# Designing a minibinder for D-aminoacyl-tRNA deacylase 2

The target is D-aminoacyl-tRNA deacylase 2 from jawed vertebrates (Gnathostomata).

Target sequence: MKARVVLQQCLHARLQVKPPDEESEAEWVEVNRGMVIYICFFKGATEDLIPKMVNTLLNVKLCETESGKFTSVLQLPGSVLIVPQATLGGKPKGRGMQYHGNIGKDEGLKLYETFVSLCQSELSSCKNSDILTEVKHGTYGNRQVLKLDTNGPYTHLMEF

Starting binder sequence: SVRPTISLGEDATSAEWRLALLAVRIALAKAHGDEEGFEEYKAQYEEHKKENPDLSGVKVKLEFD

Structure prediction before any mutation:
């Protein structure tokens, strides 16, 4: 197993990507209708995994329409919020968690950036739609605050 | 800057996804100021297109600014 992903559909989501400090206000990203993707990479993951992940995640029929049918986030069309979530790699040990299988920070950042960029490039091809969709993402390695409005939360686990 | 545009569906072939990955690698190398990586990935991108002539720019397009 090289990556673990959790998916939730959303009506709206906001992610604080930079907390406030003495000199600046907090920075937030947000999306409307679409999906939130929480992602963790493990040791041995390479960039060759990324196309399989993006193809699977953007085309899986997990977004419930008004008719009750499920469609992909690309066909909805919807936005995507990507949340780096290293805690998905946790294994319990005693009363704590261990993350020894997680990819190293520098390698993980490269894979994360590639994943985000490929998602952005795929969604941007839908500019002929009357509905504006976008990809937003969290900052790799930072503590981030998430506010999520979901219609139910339909939580799926996928492993690659 | 370099901006890839990718229009691939659920039926996309591995060759199409490979081209898309290379396009993204080019853009990231440029954004990071990695000149060696940029030239390497650009060469791989052009070679992949040459080996797969049916991957014309309709599905994967790379724009330079």
């Amino acid at each position: 197993m090289k990556a673990r992903v959790v998916l939730q559909q959303c009506l709206h989501a906001r992610l604080q990507v930079k907390p406030p400090d003495e000199e600046s206000e907090a920075e937030w990203v947000e999306v409307n209708r679409g999906m939130v993707i929480y992602i963790c990479f493990f040791k041995g993951a390479t960039e060759d995994l990324i196309p399989k992940m993006v193809n699977t995640l953007l085309n899986v029929k997990l977004c419930e329409t008004e008719s009750g049918k499920f469609t992909s986030v690309l066909q909805l069309p919807g936005s995507v919020l990507i949340v780096p979530q290293a805690t998905l790699g946790g294994k319990p040990k005693g009363r704590g968690m261990q993350y020894h299988g997680n990819i190293g920070k520098d390698e993980g950042l490269k894979l994360y950036e590639t994943f985000v960029s490929l998602c952005q490039s795929e969604l941007s091809s839908c500019k002929n739609s009357d509905i504006l969709t976008e990809v937003k993402h969290g900052t790799y390695g930072n503590r981030q605050v998430l506010k999520l409005d979901t219609n139910g939360p339909y939580t799926h686990l996928m492993e690659f | 800057s370099v901006r890839p545009t990718i229009s691939l569906g659920e039926d996309a072939t591995s060759a199409e996804w490979r081209l898309a990955l290379l396009a993204v690698r080019i853009a990231l190398a440029k954004a990071h100021g990695d000149e060696e990586g940029f030239e390497e990935y650009k060469a791989q991108y052009e070679e992949h297109k040459k080996e797969n002539p049916d991957l014309s720019g309709v599905k994967v397009k790379l724009e330079f600014d």

Every structure and binding effect described here comes from computer modelling, and none has been measured.

## The binder's second strand and a loop

What does L62I, in strand 2 of the starting binder, do to the modelled interaction?

Result: The interaction gets weaker, and the starting design remains the parent sequence. L62 has no stable contact with the target, yet with isoleucine the binder can no longer be placed reliably. Moving the side chain's branch point might disturb the binder's own core, but the contacts offer no explanation.

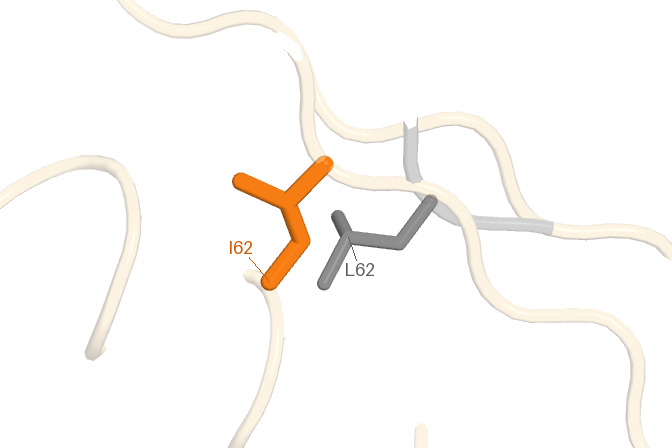
L62I, with no target residue near enough to draw; in the close-ups, old side chains are gray, new ones orange and target residues blue. Here and below, any dashes link polar atoms that lie close in one sampled model; the text goes by what most predictions agree on, which may be fewer bonds.

How does S56P, in a binder loop, compare with the parent sequence?

Result: It ranks worse and is dropped. S56 also lacks a lasting target contact, and the variant's position on the target is uncertain. Proline restricts the backbone and removes an amide hydrogen, so an indirect effect on the loop is possible.

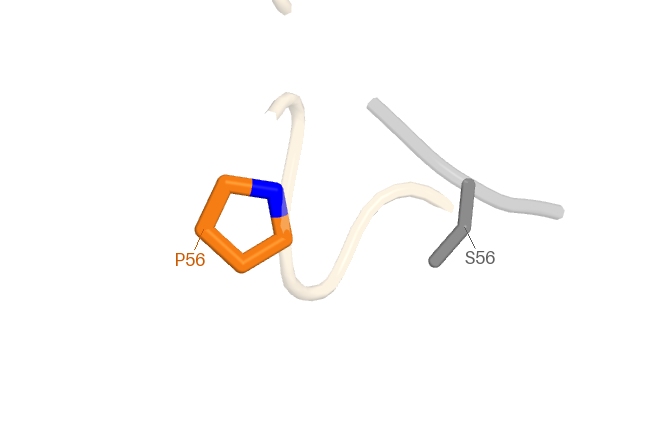
S56P overlaid on the parent's pose, with no target residue near enough to draw.

## Helix 1 and the loop before it

What happens when L21A and V24I are made together in binder helix 1?

Result: The pair is predicted to be deleterious and is discarded. In the parent sequence, L21 rests against target P51, while V24 nestles among target T114, S117 and L118. The variant has no dependable binding mode. Alanine removes nonpolar surface and isoleucine may crowd a snug site, but their effects cannot be separated.

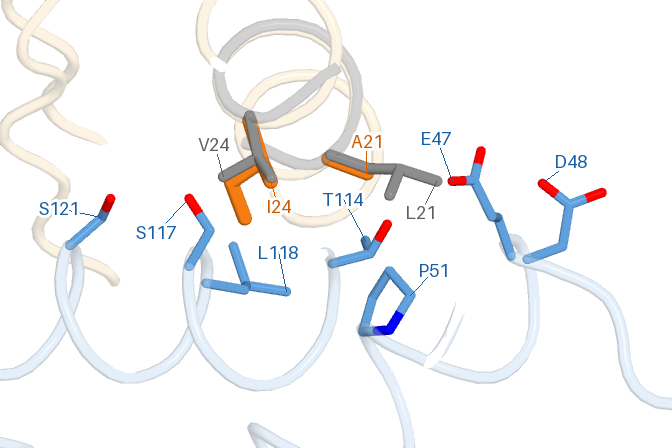
L21A and V24I overlaid on the parent's pose, with target E47, D48, P51, T114, S117, L118 and S121.

How does the binder fare with the loop mutation E10L plus V24T?

Result: This variant ranks worse, so neither mutation is kept. Binder E10 originally lies against target N59, and leucine takes away its charge. Threonine keeps the shape of V24 but would bring a hydroxyl close to the nonpolar target L118. Either could contribute, and the modelled complex is too uncertain to show new contacts.

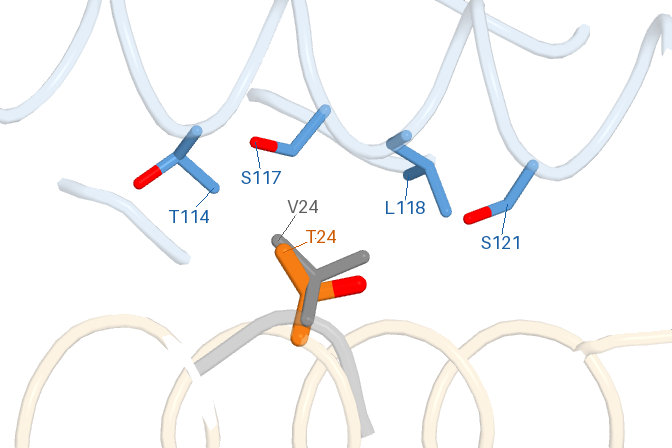
V24T with target T114, S117, L118 and S121.

What is the effect of H32R, further along helix 1?

Result: The modelled interaction gets weaker, and histidine stays. Binder H32 forms a hydrogen bond with target E113. Arginine could in principle make a salt bridge there, but no reliable arrangement emerges. A complementary charge is apparently not enough, perhaps because size and geometry also matter.

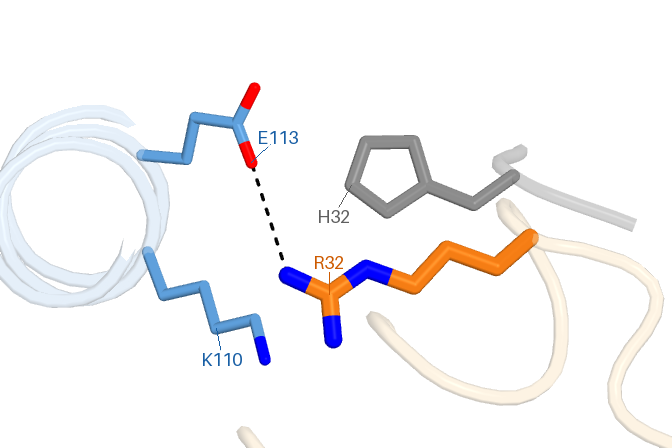
H32R with target K110 and E113.

What if E10L is paired with V24M?

Result: The combination is predicted to be deleterious, leaving the parent sequence unchanged. The binder's contacts with target N59 and with T114, S117 and L118 give way to an ill-defined pose. Methionine is nonpolar like valine but longer, and may not fit. Because this variant shares E10L with the threonine variant, the loop mutation could account for both results.

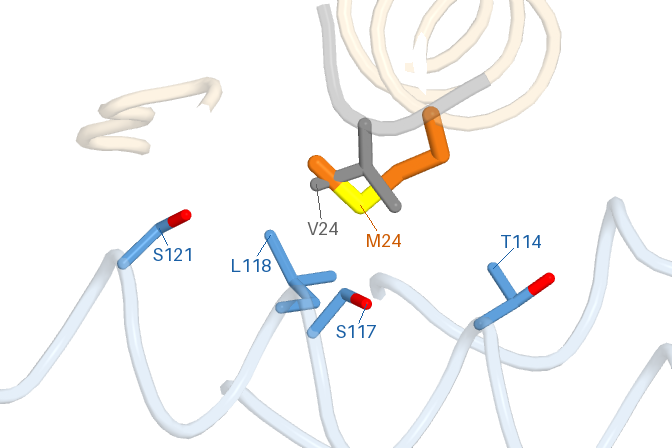
V24M with target T114, S117, L118 and S121.

How does W17V, in helix 1, change the ranking?

Result: The variant ranks far better and becomes the parent sequence. Binder W17 lies across target P51, N55 and L118, whereas valine reaches only P51. The binder shifts, and its first strand gains contacts: T5 meets target S124, and I6 meets target L118. A plausible reading is that the bulky indole keeps the strand from settling against the target. A side chain with many contacts can still be costly to the interface as a whole.

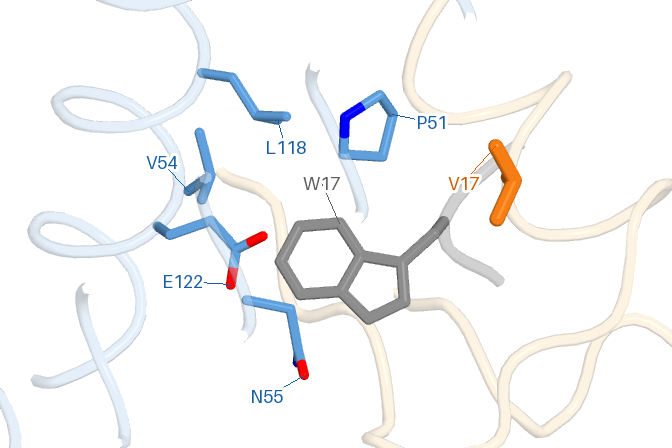
W17V with target P51, V54, N55, L118 and E122.

With V17 in place, what does H32N do?

Result: It is predicted to be strongly deleterious and is not adopted. The hydrogen bond from binder H32 to target E113 is present in the parent sequence, but the variant cannot be positioned with any certainty. Asparagine can also donate hydrogen bonds, though it is smaller and lacks a ring. With arginine also ranking worse, histidine's shape may suit this position in these two backgrounds.

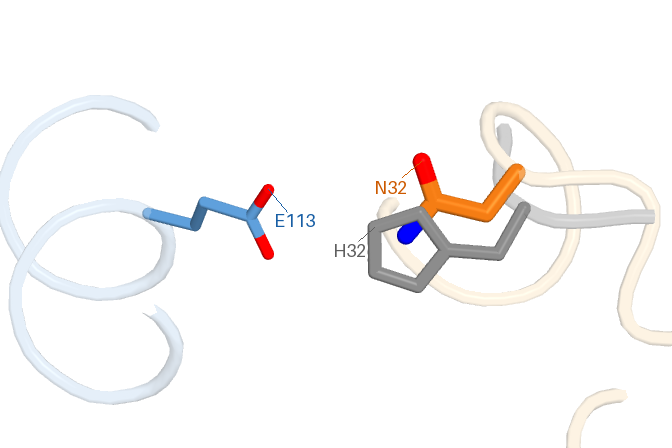
H32N with target E113.

## Strand 2 and the binder's helices

How does L62I fare in the V17 background?

Result: The modelled interaction gets much weaker, so leucine is retained. Neither side chain makes a steady target contact, but binder T5 loses its contact with target S124. This suggests that strand 2 influences how strand 1 is presented, although the contacts do not establish the link.

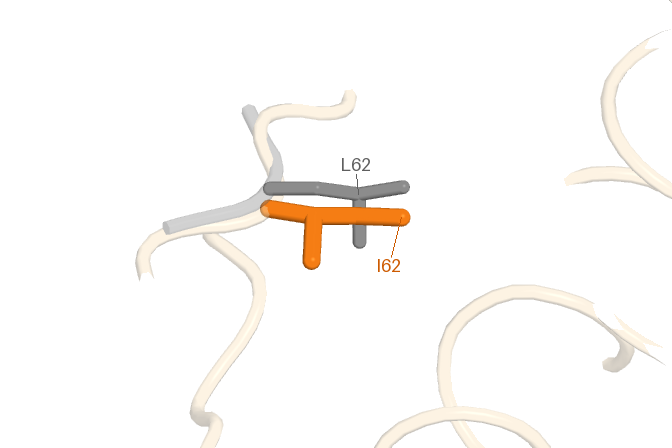
L62I in the V17 background, with no target residue near enough to draw.

What comes of combining E16D in helix 1 with K42M in helix 2?

Result: The pair is predicted to be beneficial, and both mutations enter the parent sequence. Neither position holds a contact with the target before or after. One mutation shortens an acidic side chain, and the other replaces a positive charge with a nonpolar group. The contacts do not explain the gain, and neither mutation can be credited alone.

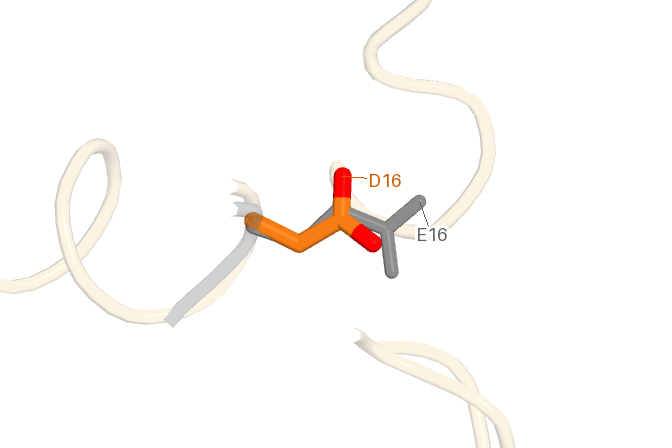
E16D, with no target residue near enough to draw.

## The target-facing side of helix 1

What does V17Y do to this parent sequence?

Result: The modelled interaction gets stronger, and Y17 is carried forward. Valine touches only target P51, while tyrosine spreads over P51, K52 and N55. Binder L8 also comes to lie against target N55 and E122, forming a hydrogen bond to E122 through its backbone. Binder L21 loses contact with target P51, and the bond between binder H32 and target E113 disappears, so that bond is not essential in every background.

Small size alone therefore cannot be what position 17 needs. Unlike the starting tryptophan, tyrosine reaches target K52 and stays off L118, which may add contact surface while leaving room for strand 1.

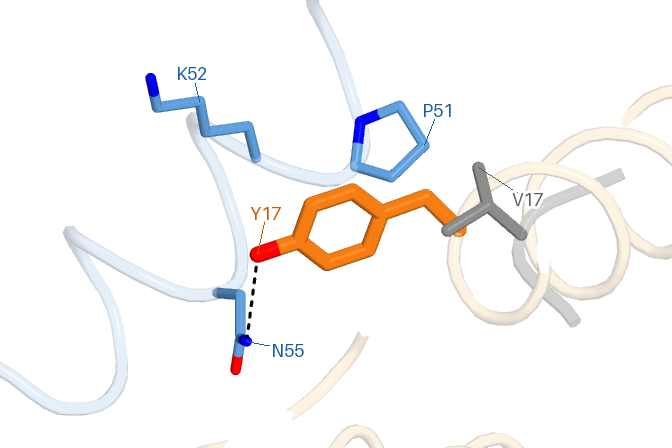
V17Y with target P51, K52 and N55.

How do Y17W and V24L perform together?

Result: The variant ranks far worse and is set aside. Binder Y17 covers target P51, K52 and N55, and V24 fits against target T114, S117 and L118. With both enlarged, the modelling settles on no trustworthy complex. This agrees with the earlier gain on removing tryptophan, but leucine may contribute too.

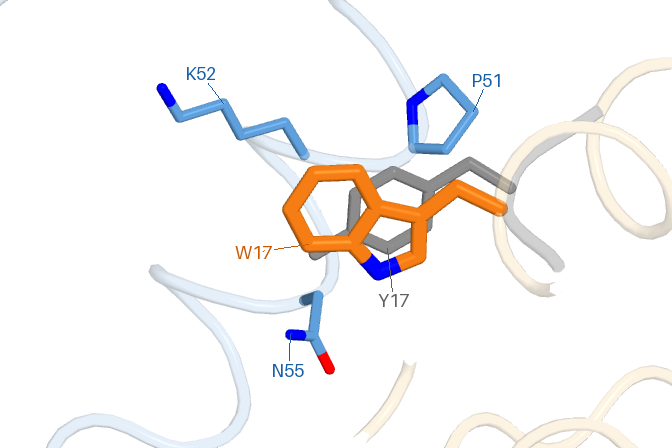
Y17W with target P51, K52 and N55.

## Strand 1, its adjoining loop and helix 1

What is the effect of A12T, in the loop leading into helix 1?

Result: It is predicted to be neutral, and the parent sequence keeps alanine. Both side chains merely graze target N55. This position seems to have room for an extra methyl and hydroxyl without making use of them.

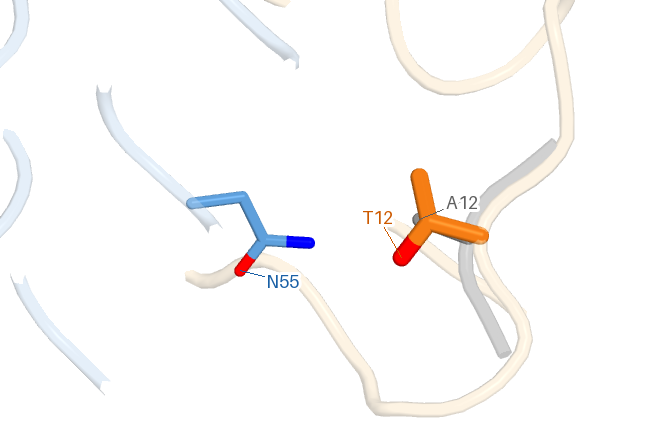
A12T with target N55.

How does T5S, in strand 1, compare?

Result: It ranks about the same and is not carried forward. In the current parent sequence, binder T5 leans on target S125. Serine preserves that contact and adds a hydrogen bond to target S124. The new bond brings no clear advantage, possibly because water competes well for such polar groups.

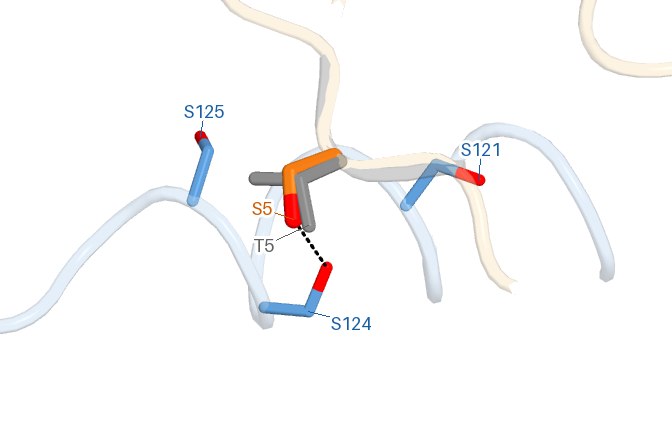
T5S with target S121, S124 and S125.

What happens with A20E, in helix 1?

Result: The modelled interaction gets much weaker, so alanine remains. Binder A20 only brushes target L118, and with glutamate the binder has no well-defined placement. A larger, charged side chain is probably hard to accommodate beside this nonpolar residue. A light contact need not mean that there is space to spare.

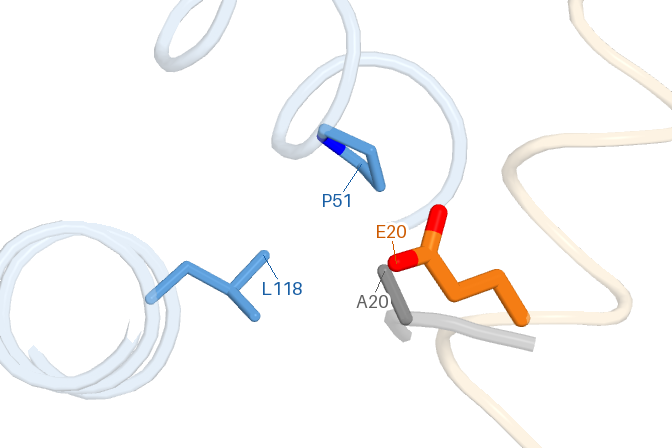
A20E with target P51 and L118.

What does S7T, in strand 1, change?

Result: The mutation is predicted to be neutral and is left out. Binder S7 makes only glancing contact with target E122 and S125, while threonine forms a hydrogen bond to S125. As at position 5, an extra bond to a target serine does not noticeably move the ranking.

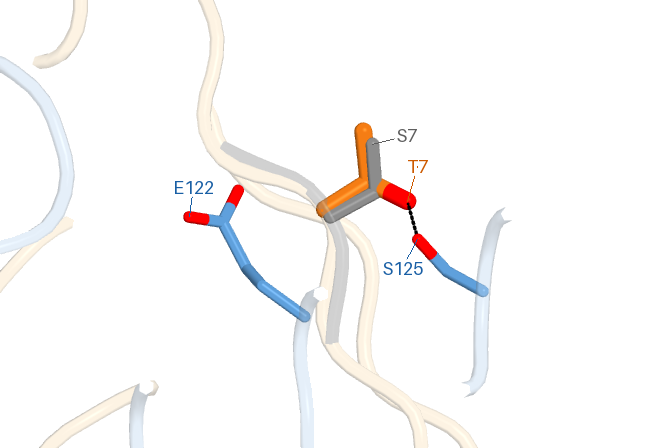
S7T with target E122 and S125.

How does the binder respond to L21K, in helix 1?

Result: The mutation is predicted to be strongly deleterious, and the parent sequence stands. Binder L21 now rests against target E47. Lysine might seem a natural partner for that glutamate, but the variant yields no credible pose. Binder R25 already pairs with target E47, so a second positive charge may add little while sacrificing leucine's branched nonpolar surface.

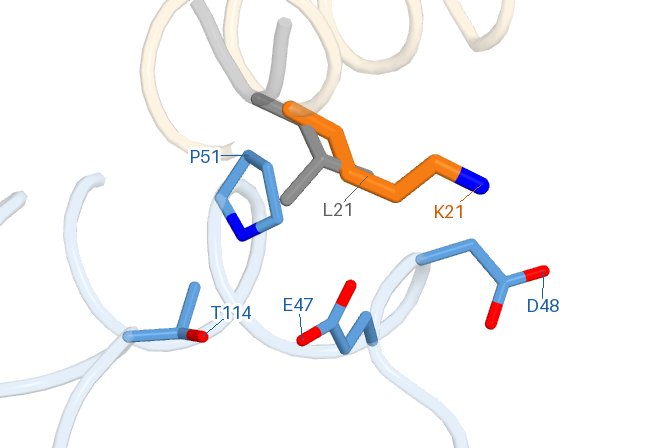
L21K with target E47, D48, P51 and T114.

## What the target wants from a binder

The best design carries E16D, W17Y and K42M. It ranks far better than the starting binder, and its interface is predicted with confidence.

Final binder sequence: SVRPTISLGEDATSADYRLALLAVRIALAKAHGDEEGFEEYMAQYEEHKKENPDLSGVKVKLEFD

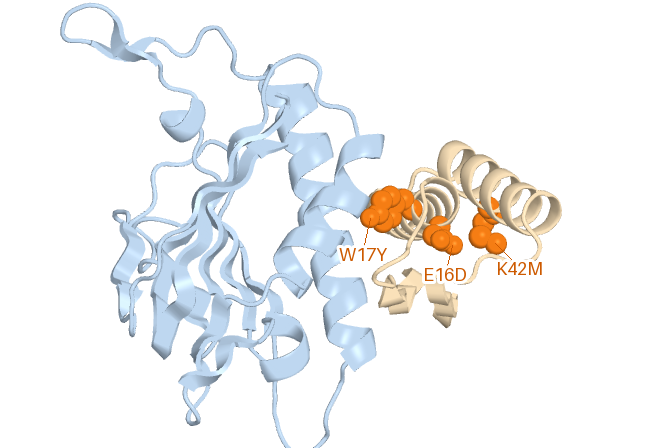
The final complex, with the target in pale blue, the binder in pale orange and side chains that differ from the start as orange spheres.

The predictions favor a binder that lays a strand and a helix against the target's helical surface. Along the strand, the backbone supplies hydrogen bonds: binder P4 to target S121, I6 to S121 and S125, L8 to E122, and the adjoining G9 to N55. Nonpolar side chains accompany them, with binder I6 against target L118 and S121, and L8 against N55 and E122. Binder T5 touches target S125, and serine does about as well there.

On the helix, the predictions favor tyrosine at binder position 17, covering target P51, K52 and N55, ahead of valine and then tryptophan. Binder L21 lies against target E47, and R25 supplies the positive charge for a salt bridge to it. Binder V24 and L28 provide nonpolar surface against target T114 and S117, with V24 also reaching L118. Compact valine is the safest choice at 24, although its replacements appear only alongside other mutations.

The predictions argue against tryptophan at binder position 17, glutamate in place of the small A20, and lysine at 21. They also favor retaining binder H32, S56 and L62 and keeping D16 with M42, even though none of these is among the final interface contacts. Extra hydrogen bonds from binder positions 5 and 7 to the target's serines bring no clear predicted benefit.